Side-chain swaps in an antibody Fv against a Bacillus DUF5082 protein

The target is a DUF5082 domain-containing protein from Bacillus: MSHESTLNHIHSTINQKLTDVESRIERVKTAKKEIEKEHETGIVEIRQILHPHLNSHWTGDFANDFDDERDEAHTSMYNIVNGKYEGYISQLERKIFALEIEKHSLELAGAAAKEADHLLSLGEKAVDQLSDKLRSIKNSWSWF

The starting antibody Fv is: VH: QVQLQESGPGLVKPSQTLSLTCSFSGFSPSPGLIFEGWIRQPSGKGLEWLAYILGPHVELYNPSLKSRLTISKDTSKNQVSLKITSVTAADTAVYFCARGDFRIPEYWGQGTLVTVSS VL: DIQMTQSTSSLSASVGDRVTITCRASQKLYTNLAWYQQKPGKAVKLLIYYASNLQSGVPSRFSGSGSGTDYTLTISSLQQEDFATYFCQQVKELPWTFGQGTKLEIK

Every structure and every effect on binding here is computed rather than measured, and rests on how a structure prediction model judges the interface.

The first candidate makes the swap VL Y50->Q in the starting design, our initial reference (numbering is sequential along each chain). The tyrosine, in CDR-L2, lies against target R94. Predicted affinity decreases, and the model cannot place the candidate reliably. A small amide may be a poor substitute for the broad, flat surface that a ring offers an arginine. The tyrosine stays.

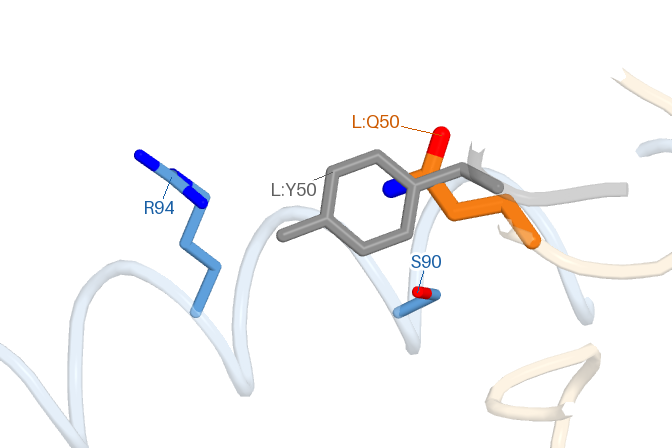
VL Y50->Q beside target S90 and R94, with the old side chain in gray, the new one in orange and target residues in blue. Here and below, any dashes link polar atoms that lie close in one sampled model; only those that persist from model to model count as bonds in the text.

The next candidate carries VH L60->V, in CDR-H2, where the leucine only grazes target F97 and I101. It is expected to be a much weaker binder and is set aside. No dependable structure emerges, but valine is shorter and branches closer to the backbone, so it may fail to reach this hydrophobic patch or to support the surrounding loop.

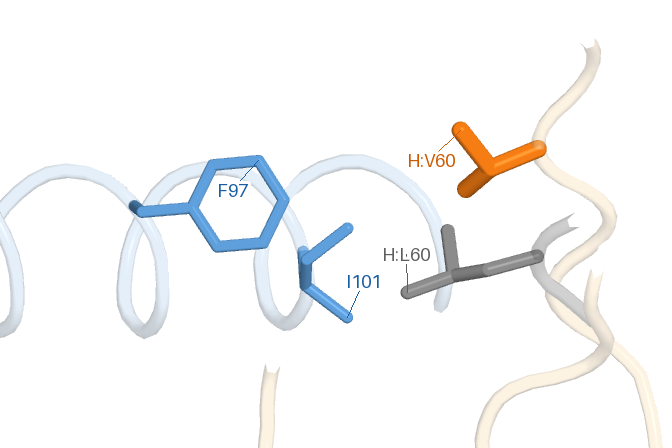
VH L60->V near target F97 and I101.

In CDR-L3, VL W96->Y replaces a tryptophan that rests on target F97. Predicted affinity is about the same, so the reference stands. The smaller tyrosine hardly reaches F97, while VH L33 gains contact with it. Because other binder residues can cover this ring, the tryptophan may be dispensable.

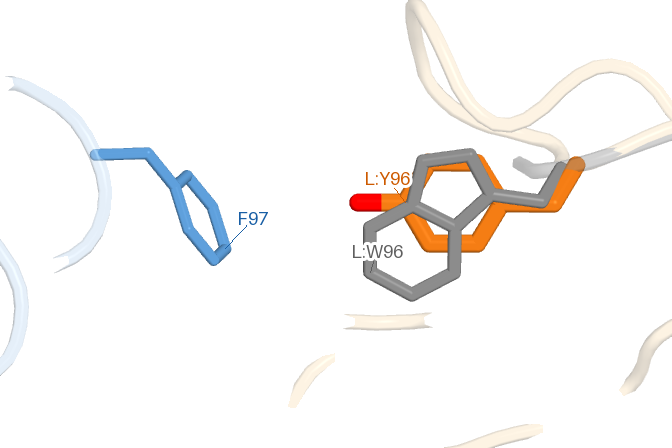
VL W96->Y next to target F97.

VL T31->N alters a CDR-L1 threonine that brushes target E86, G87 and S90. This candidate underperforms in silico and is dropped. Its placement on the target is uncertain, and the threonine's faint contacts do not explain the loss.

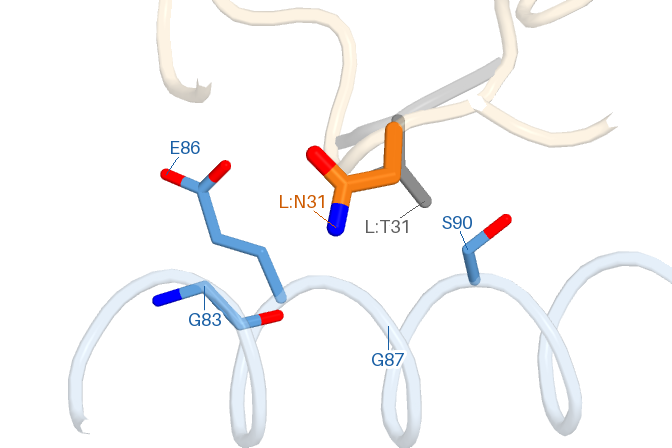
VL T31->N, with the candidate laid onto the reference's pose, near target G83, E86, G87 and S90.

VH P56->N exchanges a CDR-H2 proline that is only just in contact with target S140. The candidate is predicted to bind more tightly and becomes the reference. The asparagine sits against target S105 and forms a backbone hydrogen bond with it. Nearby, VH H57 gains a hydrogen bond to the backbone of target S140. Farther off, VH R103 meets the like-charged target R94, and VH L33 loses contact with target A98. Proline restricts the backbone and has no amide hydrogen to donate, so replacing it plausibly lets the loop settle into better hydrogen bonding.

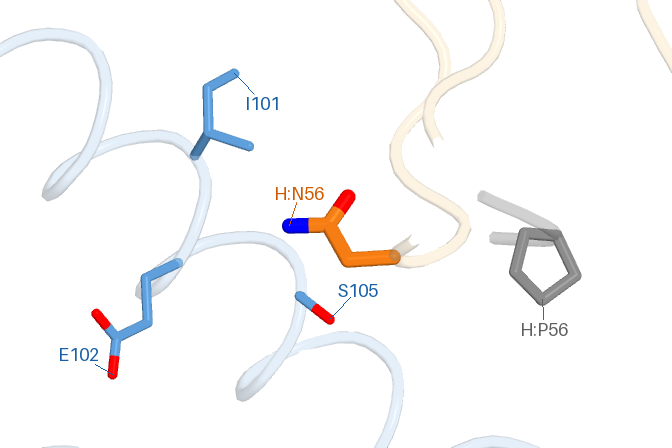
VH P56->N, with the earlier binder laid onto the candidate's pose, near target I101, E102 and S105.

With VH N56 in place, the next swap is VH L60->M. In this reference the leucine is packed against target I101. Predicted affinity decreases sharply, and leucine is retained. The model gives no trustworthy arrangement for the complex. Methionine is hydrophobic and long enough, so its result, alongside valine's, suggests that shape matters here as well as reach.

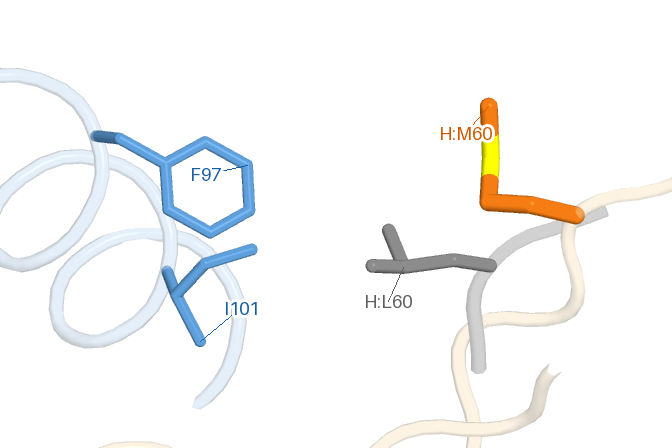
VH L60->M near target F97 and I101.

VH L60->I replaces the same leucine, still against target I101, with its isomer. The candidate is predicted to bind more weakly and is not kept. Again there is no reliable structure to inspect. Isoleucine preserves the volume and only moves the branch, so the three replacements together point to a site that fits leucine's particular geometry.

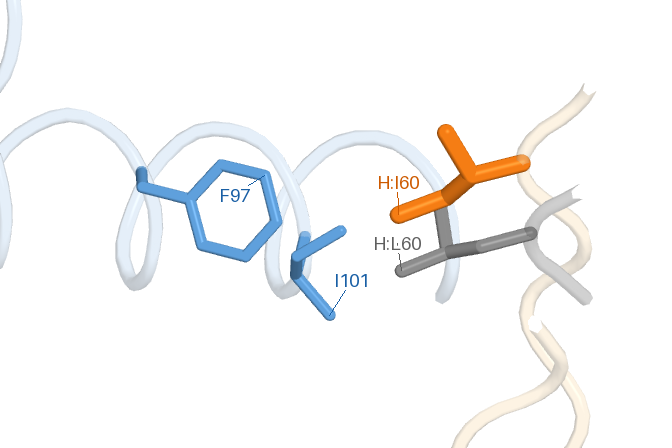
VH L60->I beside target F97 and I101.

Also in CDR-H2, VH H57->G removes a histidine that lies against target S140 and W141 and hydrogen bonds to the S140 backbone. The swap is disfavored by the calculation, and the histidine remains. Glycine makes only a glancing contact with target L108. VH N56 picks up target W143 but loses its backbone hydrogen bond to S105, and VH F102 comes away from target F97 and A98. The histidine probably anchors this edge of the interface, and a flexible glycine may let the binder shift.

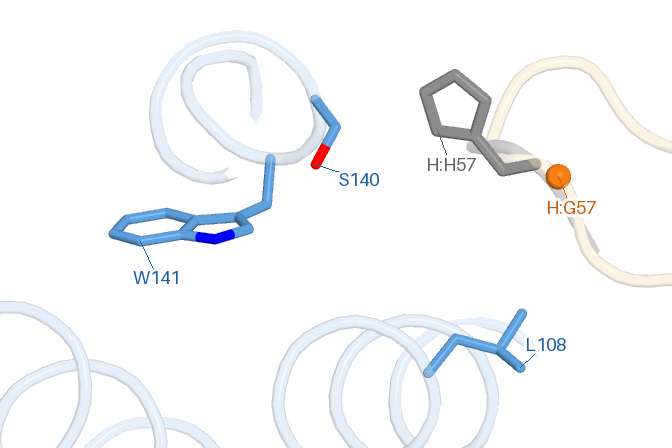
VH H57->G with target L108, S140 and W141.

In CDR-H3, VH F102->D puts a small acid in place of a phenylalanine that contacts target R94, F97 and A98. Predicted affinity increases, and this candidate takes over as the reference. The aspartate touches only R94, while VH L33 now covers target F97 and A98. The hydrogen bond to target S90 passes from VL N32 to VL T31. A negative charge likely suits a spot where target R94 and VH R103 bring positive charges together, although no salt bridge from the aspartate is modelled. A well-packed aromatic residue is not always the best occupant of a charged neighborhood.

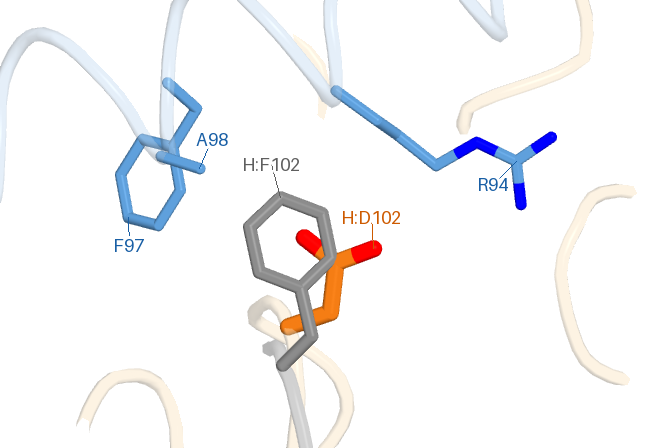
VH F102->D with target R94, F97 and A98.

On the reference carrying VH N56 and D102, VL Y50->R changes the tyrosine that leans on target R94. The candidate performs about equally in silico, so tyrosine stays. The arginine still packs against R94, despite their shared charge. Its flat guanidinium group may supply a contact surface that glutamine could not, offsetting the repulsion, though the glutamine was tested on a different reference.

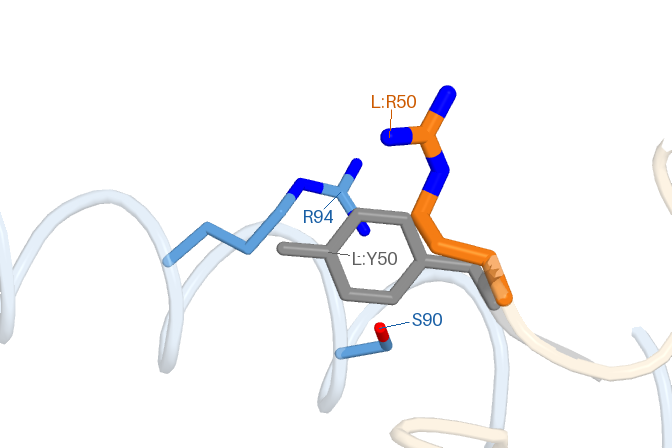
VL Y50->R beside target S90 and R94.

VL Y30->V changes a CDR-L1 tyrosine that rests on target E86 and I89 and makes a backbone hydrogen bond to target S90. Predicted affinity is essentially unchanged, and the swap is not carried forward. Valine keeps these interactions and also packs against S90. The position seems to depend on backbone placement and modest packing, neither of which requires a ring.

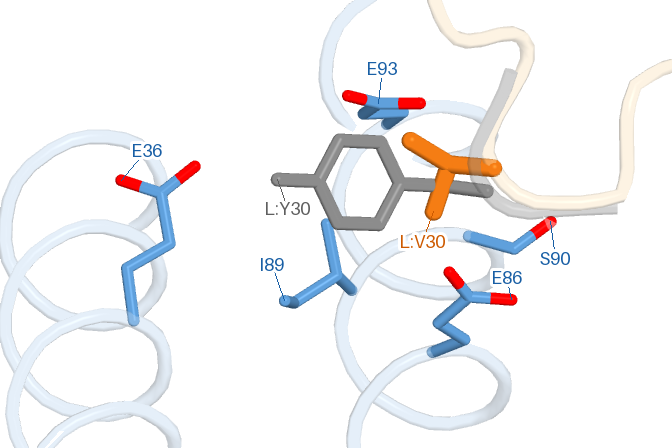
VL Y30->V among target E36, E86, I89, S90 and E93.

VL W96->L puts an aliphatic side chain where the tryptophan meets target F97. The calculation has no clear preference, and the reference is unchanged. Leucine makes no consistent contact with the target. The hydrogen bond to target S90 returns from VL T31 to VL N32, and the charge of VH R103 is no longer close to target R94. As with tyrosine, the result suggests that the tryptophan's contact contributes little or is easily compensated.

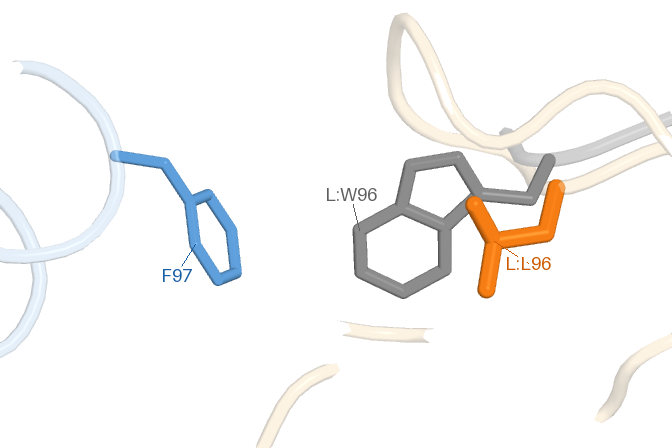
VL W96->L next to target F97.

VH L54->Y replaces a CDR-H2 leucine that sits against target I101. The candidate outperforms the reference in silico and replaces it. Tyrosine keeps the I101 contact and extends to target F97, while VL K92 gains packing against target E93. F97 and I101 lie about a helical turn apart on the same face, and a ring that spans both probably buries this hydrophobic patch more fully.

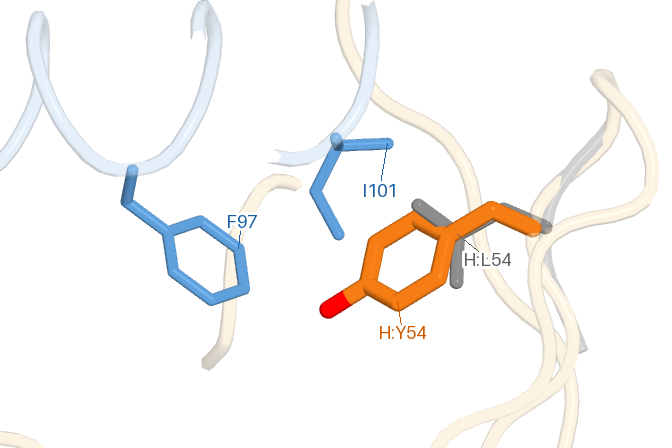
VH L54->Y with target F97 and I101.

With VH Y54 present, VL W96->L is tried again, the tryptophan still touching target F97. Predicted affinity holds about level, and tryptophan is retained. Leucine again finds no lasting target contact, while VH D102 comes against F97. VL T31 loses its hydrogen bond to target S90, and like charges move apart: VH R103 from target R94, and VL K92 from target K32. These shifts may balance out, and the tryptophan appears replaceable in this setting too.

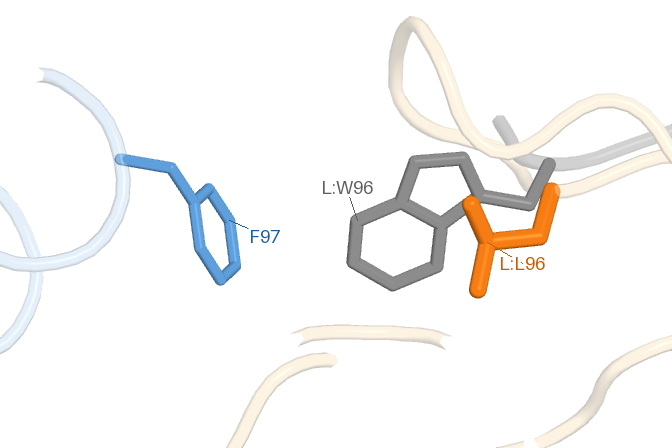
VL W96->L in the design carrying VH Y54, beside target F97.

The best design overall carries VH L54->Y + VH P56->N + VH F102->D and is expected to be a much stronger binder than the start, with a confidently modelled interface.

Its sequence is: VH: QVQLQESGPGLVKPSQTLSLTCSFSGFSPSPGLIFEGWIRQPSGKGLEWLAYIYGNHVELYNPSLKSRLTISKDTSKNQVSLKITSVTAADTAVYFCARGDDRIPEYWGQGTLVTVSS VL: DIQMTQSTSSLSASVGDRVTITCRASQKLYTNLAWYQQKPGKAVKLLIYYASNLQSGVPSRFSGSGSGTDYTLTISSLQQEDFATYFCQQVKELPWTFGQGTKLEIK

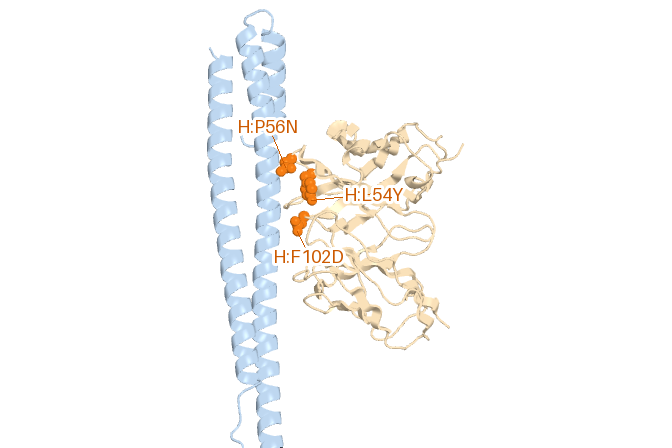
The whole final complex, with the target in pale blue, the binder in pale orange and the side chains of VH Y54, N56 and D102 as orange spheres.

The predictions favor a binder that covers the helical patch at target F97, A98 and I101 with well-fitted nonpolar surface, supplied here by VH L33, Y54, V58 and L60. Tyrosine is preferred to leucine at VH 54, while VH 60 calls for leucine over valine, methionine or isoleucine. Beside the patch, they favor hydrogen bonding: asparagine rather than proline at VH 56, facing target S105, and histidine rather than glycine at VH 57, facing target S140 and W141.

Near target R94, the predictions favor aspartate over phenylalanine at VH 102 and a large side chain with a flat end, tyrosine or arginine, at VL 50. Along target E86 to E93, the modelled interface is largely polar, with hydrogen bonds from VL Y30, T31, N32 and G68 and a salt bridge from VL K92, though only the first two of these positions were varied. Glutamine at VL 50 and asparagine at VL 31 are best avoided. There is more freedom at VL 30, which accepts valine, and at VL 96, which accepts tyrosine or leucine, with little change in predicted affinity.